Mutating a minibinder against an Actinomycetes cupin domain-containing protein

The target was a cupin domain-containing protein from Actinomycetes, possibly a single domain of it.

Target sequence: MKDEREFHDTAGVPWRAAEGAPGVSERPLSAGPDPAVEQTRLARWEPGLDTSAAGVIRHPYYEEVYLLEGELEDLTLGRTFTAGHYASRPPGMPHGPYRTRTGCLMLEIRSPERPRSAPPGSVRGTP

Starting binder sequence: GALPIRFTANGKDFEVLVSPSEGAKDQDEFIEVAAKNLRKQPGGDPEAEKALRKAAETMLSNLP

Backbone model:
Amino acid sequence: MKDEREFHDTAGVPWRAAEGAPGVSERPLSAGPDPAVEQTRLARWEPGLDTSAAGVIRHPYYEEVYLLEGELEDLTLGRTFTAGHYASRPPGMPHGPYRTRTGCLMLEIRSPERPRSAPPGSVRGTP
Amino acid sequence: GALPIRFTANGKDFEVLVSPSEGAKDQDEFIEVAAKNLRKQPGGDPEAEKALRKAAETMLSNLP
């Protein structure tokens, strides 16, 4: 469960390098007990960043991305997206790779997969 | 552009580069190419490979 935090100016949250991802900076806004699967951040990609070497990626969590500034080219879709574009990705959805010529800014939300409700008569927690 | 994976193992700093030309199509292949490249470096032992895989997973989780 995320901590309570009212409206505040996100400009007061310093930019920091995203761990292990050169050219990606973040302003973490909120996180659950396990930030790897529950987190909201502003993410900024530097001009010229290109993730082609990583190929198509997938995450084990729900991910939402709202582009705020700049442009992001999806190299699989062959399209460039800009401010106002939004993606909603369930766990395991393949996506990317990406590049950006001028850089971009996005709001990124990751949420844990919730346990499915068991059918009537099932034992909860059994695969 | 090559993607660098940086990590520390066995008290030594490592940098492993993976380029688009190395043919990885997805994150699993990316990690295996990185492991192959690590094994070519001095100190690329099984403990360093374990650290590489963790660092690669961290990098990938920070790409949207």
């Amino acid at each position: 469960m995320k901590d309570e935090r009212e409206f505040h100016d996100t400009a007061g949250v310093p930019w920091r390098a995203a761990e292990g991802a050169p050219g990606v900076s973040e302003r973490p806004l909120s996180a659950g007990p396990d930030p790897a699967v529950e987190q909201t951040r502003l993410a900024r990609w530097e001009p010229g960043l290109d993730t082609s070497a990583a190929g198509v990626i997938r995450h084990p969590y729900y991910e939402e991305v709202y582009l705020l500034e700049g442009e992001l080219e999806d190299l699989t879709l062959g399209r460039t997206f800009t401010a106002g574009h939004y993606a909603s990705r369930p766990p395991g959805m393949p996506h990317g790779p990406y590049r950006t010529r001028t850089g971009c800014l996005m709001l990124e939300i990751r949420s844990p997969e919730r346990p499915r409700s068991a059918p009537p008569g099932s034992v909860r927690g059994t695969p | 552009g090559a993607l660098p994976i940086r990590f520390t193992a066995n008290g030594k700093d490592f940098e492993v580069l993976v380029s688009p030309s190395e043919g990885a199509k997805d994150q699993d292949e990316f990690i295996e190419v990185a492991a192959k490249n690590l094994r070519k470096q001095p100190g690329g032992d099984p403990e360093a490979e374990k650290a590489l895989r963790k660092a690669a997973e961290t990098m990938l989780s920070n790409l949207p």

All structures and binding effects below were predicted rather than measured, and experiments might show something different.

Round 1. The starting binder, as the first reference, received A to G at position 24 and L to M at position 60. The modelled interface deteriorated. Loop residue 24 still only grazed target S52, A53 and G55. In helix 2, M60 settled against target I57, which leucine had only brushed, while binder P20 lost target A53. Neither mutation could be blamed separately.

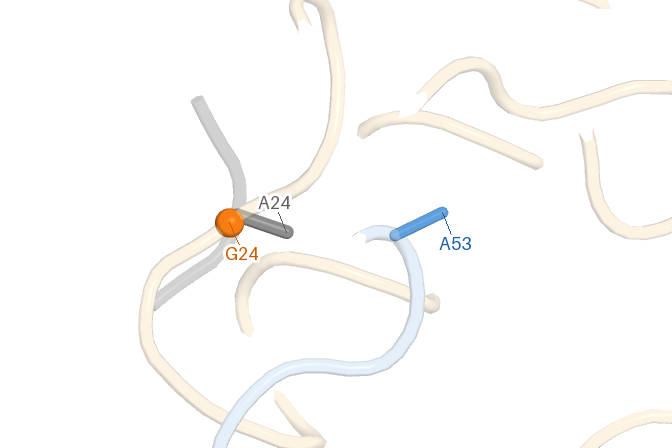
A to G at position 24 near target A53, with the old side chain gray, the new one orange and the target blue. Throughout, dashed lines are the polar contacts of just the one model drawn; some don't hold up in repeat predictions, and the text doesn't count them.

Round 2. Helix 1 took Q to M at position 27 and D to Y at position 28, and the modelled interface deteriorated sharply. The binder could no longer be placed reliably. Its Q27 had hydrogen-bonded to the backbones of target V56 and R58 and rested against I57, whereas D28 had no lasting contact, making the loss of glutamine the likelier cause.

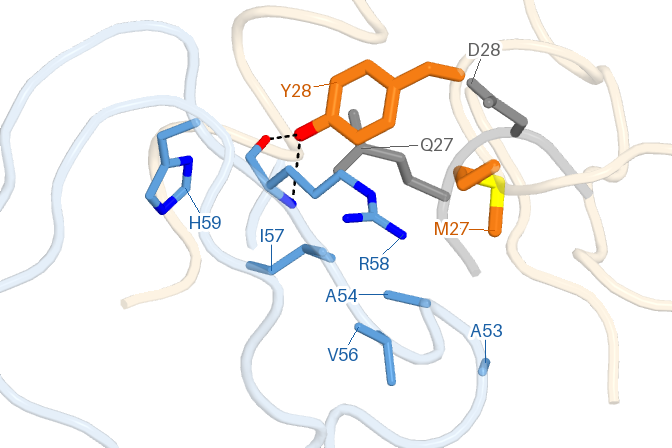
Q to M at position 27 and D to Y at position 28, with target V56, I57 and R58.

Round 3. With V to F at position 18 and L to V at position 63, the modelled interface was essentially unchanged. F18, in strand 2, pressed closer to target A53, and V63, in helix 2, added target Y98 to leucine's contacts. Binder G1 and A24 gained backbone hydrogen bonds, but L3 and P20 lost packing. Gains and losses may have cancelled, and neither mutation was kept.

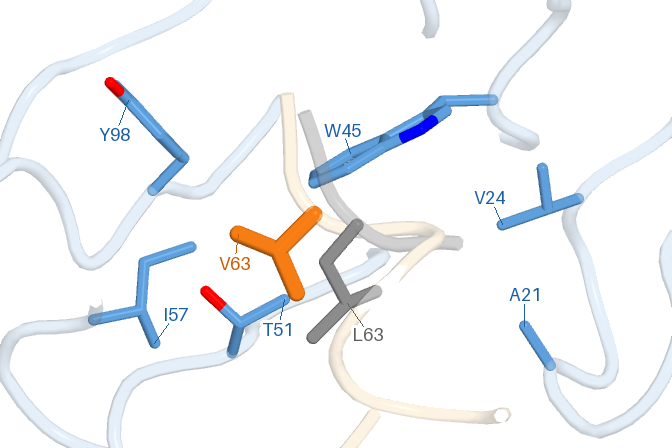
L to V at position 63, among target T51, I57 and Y98.

Round 4. K to R at position 25 improved the modelled interface. This loop residue made the same backbone hydrogen bond with target V56 before and after, so the contacts did not explain the gain. The R25 design became the reference.

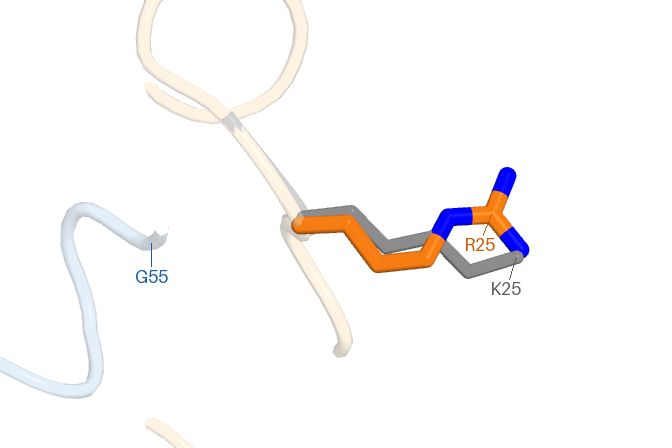
K to R at position 25, beside target G55.

Round 5. After F to V at position 30, the modelled interface deteriorated severely, and no dependable binding arrangement emerged. F30 had extended from helix 1 onto target A53 and A54. Valine was probably too short to cover these small helical residues, and its branching also suits a helix poorly.

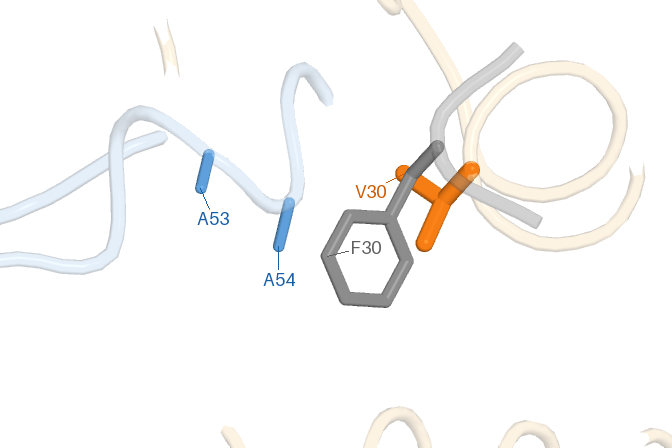
F to V at position 30, facing target A53 and A54.

Round 6. L to G at position 3 was paired with A to H at position 24. The modelled interface deteriorated greatly, leaving the binder's placement uncertain. Glycine removed the strand 1 side chain that had lain across target T51, A53 and A54, while histidine added bulk near the same patch. Either could have been responsible.

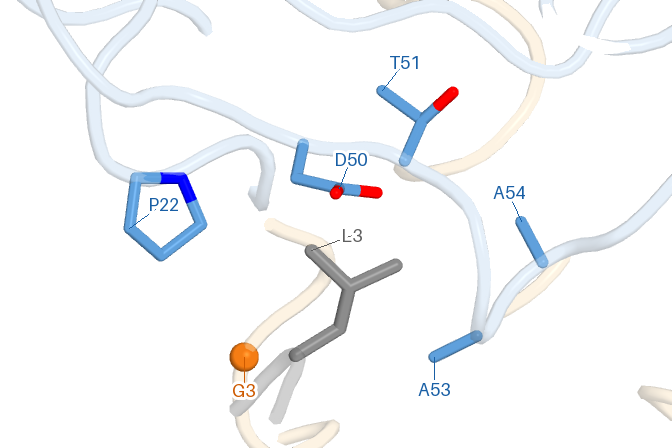
L to G at position 3, with target T51, A53 and A54.

Round 7. L to F at position 3, on its own, caused a large deterioration of the modelled interface. The ring retained target T51 and A53 but lost A54. Binder Q27 also came away from target I57, although binder M59 and L63 gained packing. The site seemed to fit leucine's shape better than a broad, flat ring.

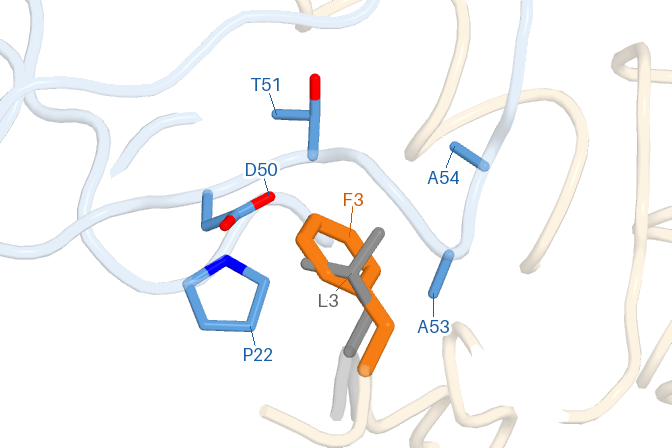
L to F at position 3, near target P22, T51, A53 and A54.

Round 8. The mutation was N to V at position 62, in helix 2, and the modelled interface deteriorated. Valine kept the contact with target A18 and the backbone bond to R41, and added A21. It could not reproduce asparagine's side-chain hydrogen bonds to target R41 and the E19 backbone, which were apparently worth more than the extra nonpolar contact.

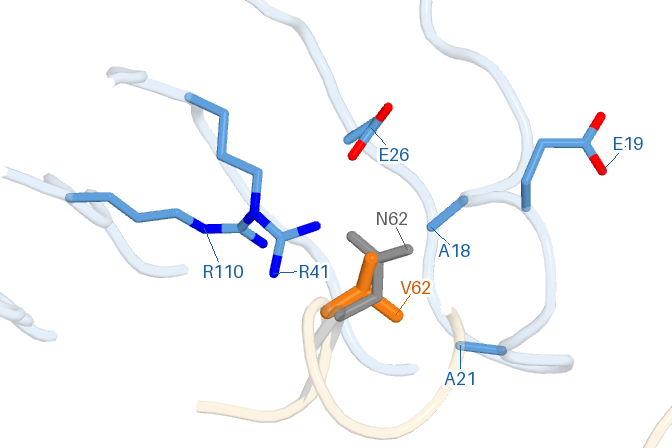
N to V at position 62, with target A18, E19, A21 and R41.

Round 9. P to Y at position 20 came with T to I at position 58. Together they made the modelled interface deteriorate markedly. Binder Y20 touched target S52 but lost proline's contact with A53. I58 lay against target E19 as threonine had, now setting a wholly nonpolar side chain beside an acidic residue. The separate costs remained unknown.

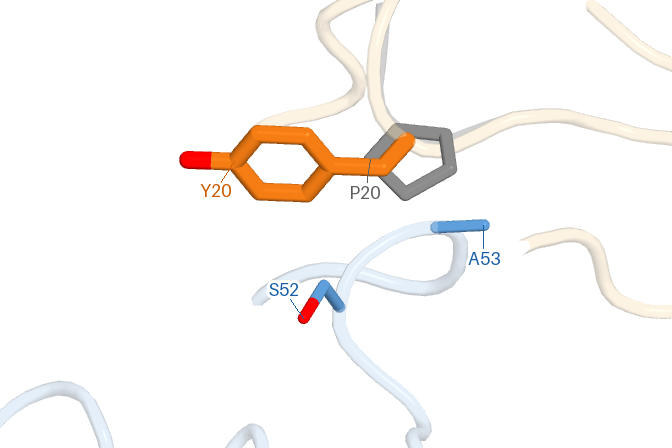
P to Y at position 20, next to target S52 and A53.

Round 10. The modelled interface held about level after P to Y at position 4. This strand 1 residue drew back to a glancing contact with target P22, while the backbone of binder G1 gained hydrogen bonds to target D50 and S52. The exchange appeared even, and the reference kept P4.

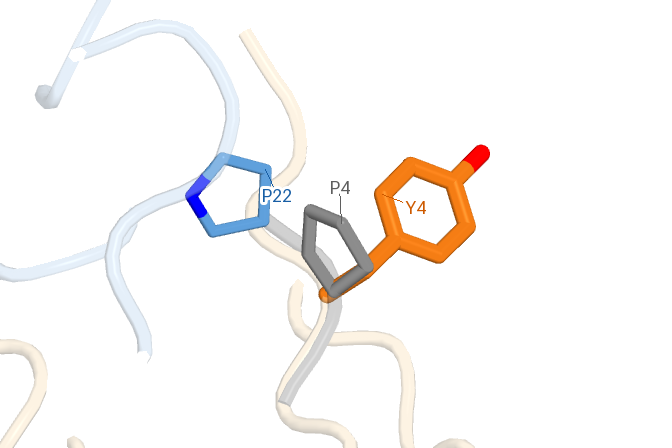
P to Y at position 4, beside target P22.

Round 11. P to F at position 20 was made alone, and the modelled interface deteriorated. Like tyrosine, phenylalanine kept target S52 and lost A53, and binder Q27 also lost target I57. Compact, rigid proline may have shaped this loop to the target helix better than either aromatic residue.

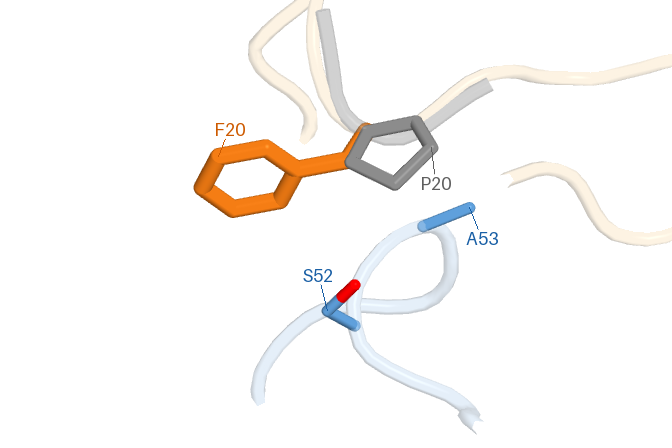
P to F at position 20, with target S52 and A53.

Round 12. A deterioration of the modelled interface followed Q to Y at position 27. The backbone bond with target V56 survived, but the packing against I57 and the hydrogen bond to the R58 backbone disappeared. This suggested that glutamine's slender chain and terminal amide did work that a bulky phenol could not.

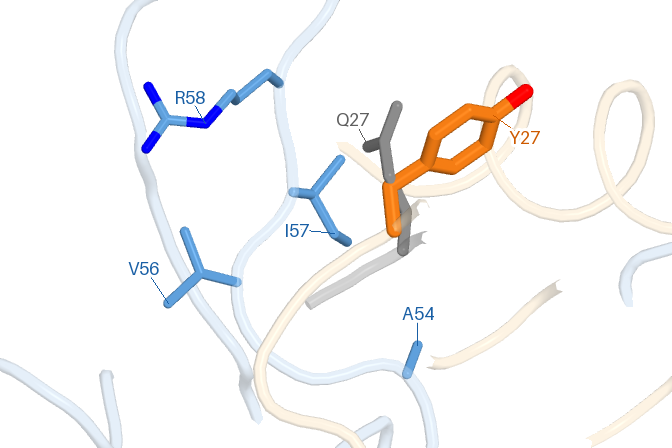
Q to Y at position 27, alongside target V56, I57 and R58.

Round 13. This round combined L to Y at position 3 with M to A at position 59, and the modelled interface deteriorated steeply. Binder Y3 left target T51, A53 and A54 to touch P22 and hydrogen-bond to the G20 backbone. Binder A59 still met target G20. Vacating leucine's patch was a plausible cause, although the loss of methionine's bulk could have contributed.

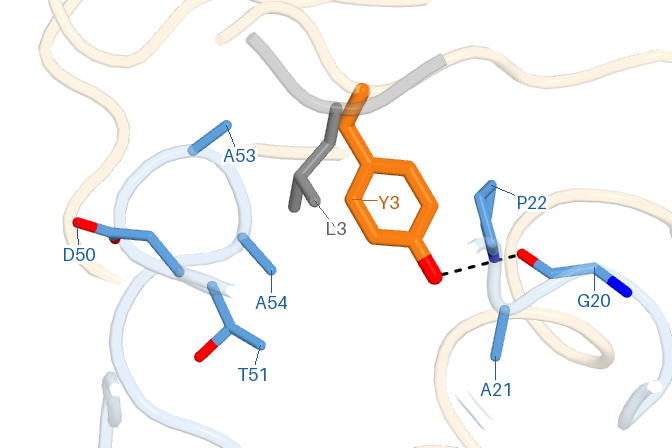
L to Y at position 3, with target G20, P22, T51, A53 and A54.

Round 14. On changing A to Q at position 24 and F to L at position 30, the modelled interface deteriorated greatly. Q24 leaned on target A53 and hydrogen-bonded to its backbone, but L30 reached only target A54, and binder L3 lost target T51. As in round 5, a smaller residue at position 30 seemed inadequate, though here its effect was not isolated.

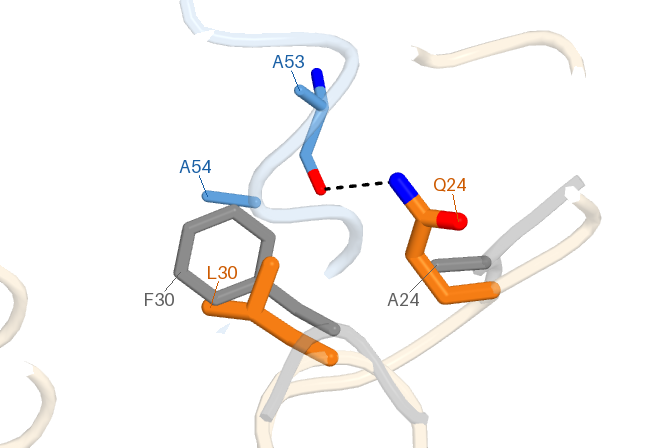
F to L at position 30 and A to Q at position 24, by target A53 and A54.

Round 15. R to K at position 25 and L to H at position 60 were introduced together. The modelled interface deteriorated severely. K25 kept its backbone bond with target V56, and H60 met target A54 and I57, hydrogen-bonding to the A54 backbone. Binder Q27, however, lost its hold on target V56, I57 and R58. Histidine may have displaced it, but the variant also undid the mutation from round 4.

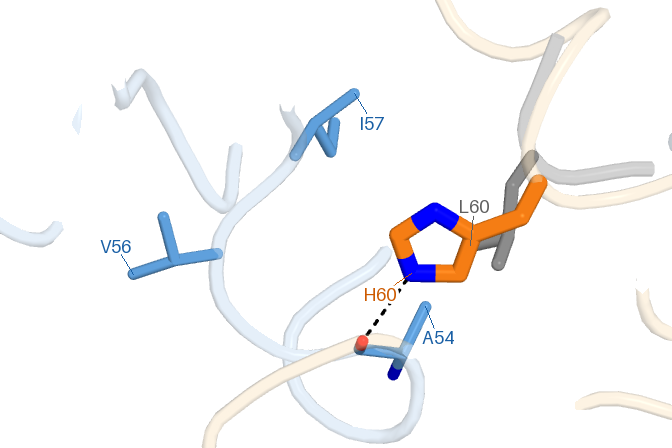
L to H at position 60, near target A54, V56 and I57.

Round 16. With E to D at position 22 and P to I at position 64, the modelled interface improved greatly. Loop residue 22 had no persistent target contact in either form. At the C-terminus, I64 preserved proline's contacts with target W45, M106 and H95, reached Y98 and E108, and added a backbone bond to H59. The side chain of binder S61 gained hydrogen bonds to target Y61 and R110, while binder N62 lost its side-chain bond to target R41 and binder L63 its backbone bond to target H59. Isoleucine probably filled this largely hydrophobic pocket more fully, although the mutations were not separated. Both entered the new reference.

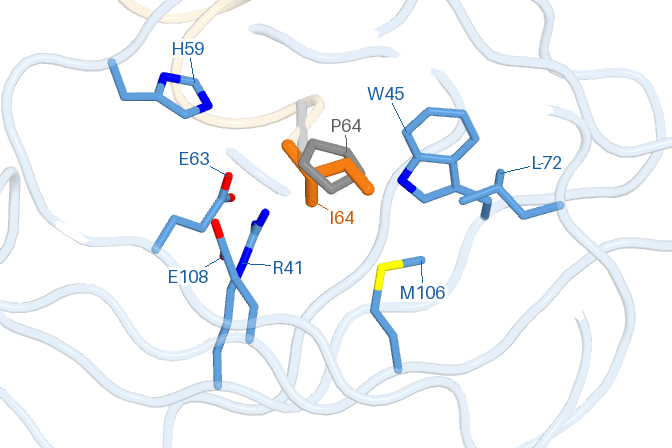
P to I at position 64, among target W45, H59, M106 and E108.

Round 17. M to R at position 59 made the modelled interface deteriorate sharply. Arginine stayed against target G20 and added a hydrogen bond to its backbone, yet binder S61 lost its side-chain bonds to target Y61 and R110. The long, charged residue may have shifted the end of helix 2.

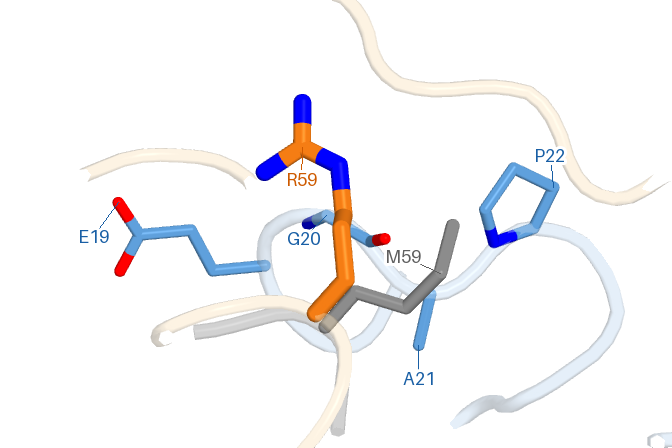
M to R at position 59, along target E19, G20, A21 and P22.

Round 18. A to P at position 2 accompanied I to P at position 64, and a large deterioration of the modelled interface resulted. Binder residue 2 still had no stable target partner. P64 gave up target Y98, E108 and H59, and the neighbouring hydrogen-bond changes of round 16 were reversed. Because D22 was still present, this pointed to isoleucine as the source of that earlier gain, although P2 might have carried its own cost.

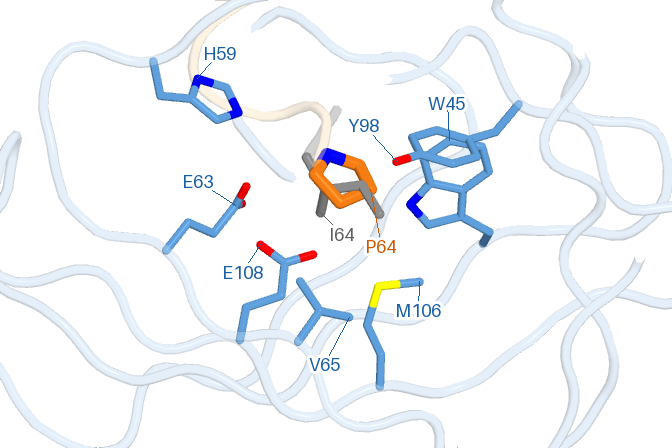
I to P at position 64, with target W45, H59, Y98, M106 and E108.

Round 19. The mutations were F to Q at position 30 and L to D at position 60. The modelled interface deteriorated heavily. Q30 lost target A53 and A54, and D60 put a carboxylate against nonpolar target I57. Binder R25 and Q27 lost their backbone bonds with target V56, and Q27 moved from target I57 to A54. Polar residues seemed ill suited to this patch, though neither was tested alone.

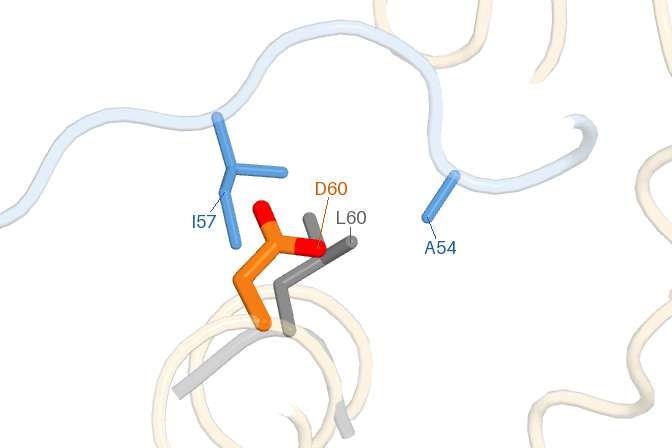
L to D at position 60, facing target A54 and I57.

The best design was the reference from round 16, carrying E to D at position 22, K to R at position 25 and P to I at position 64. Its modelled interface was greatly improved over the start and was predicted with confidence.

Final binder sequence: GALPIRFTANGKDFEVLVSPSDGARDQDEFIEVAAKNLRKQPGGDPEAEKALRKAAETMLSNLI

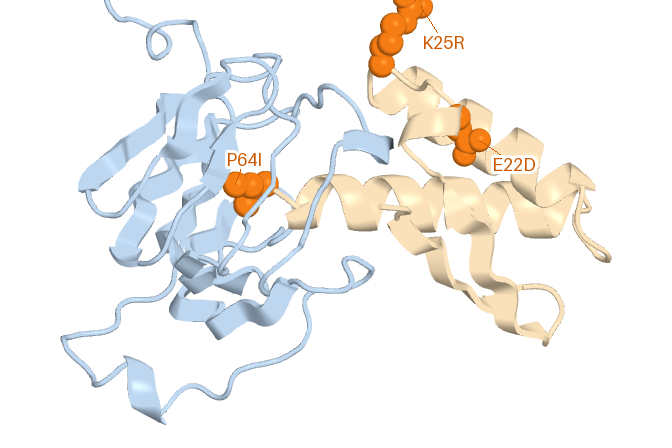
The whole final complex, with the target pale blue, the binder pale orange and the side chains that differ from the start as orange spheres.

The predictions favored a binder whose C-terminus placed a branched hydrophobic residue, I64, among target W45, Y98, M106 and E108, with its backbone bonded to H59 and H95. Small polar side chains suited the approach to that pocket: in the final design, binder S61 bonded to target Y61 and R110, and binder N62 to target E19, R41 and R110. Around target T51 to A54, the preference was for the nonpolar shapes of binder L3, P20 and F30. Along target V56 to R58, it was for backbone pairing supported by glutamine at binder position 27, with arginine preferred to lysine at 25 for reasons the contacts left open.

Single mutations argued against aromatic replacements at binder positions 3, 20 and 27, valine at 30 or 62, and arginine at 59. Replacements at 24 and 60 also fared poorly, but were only tried in pairs. Several rejected variants gained a local contact while disturbing Q27 or S61, so the predictions favored adding packing in ways that left those residues' hydrogen bonds intact.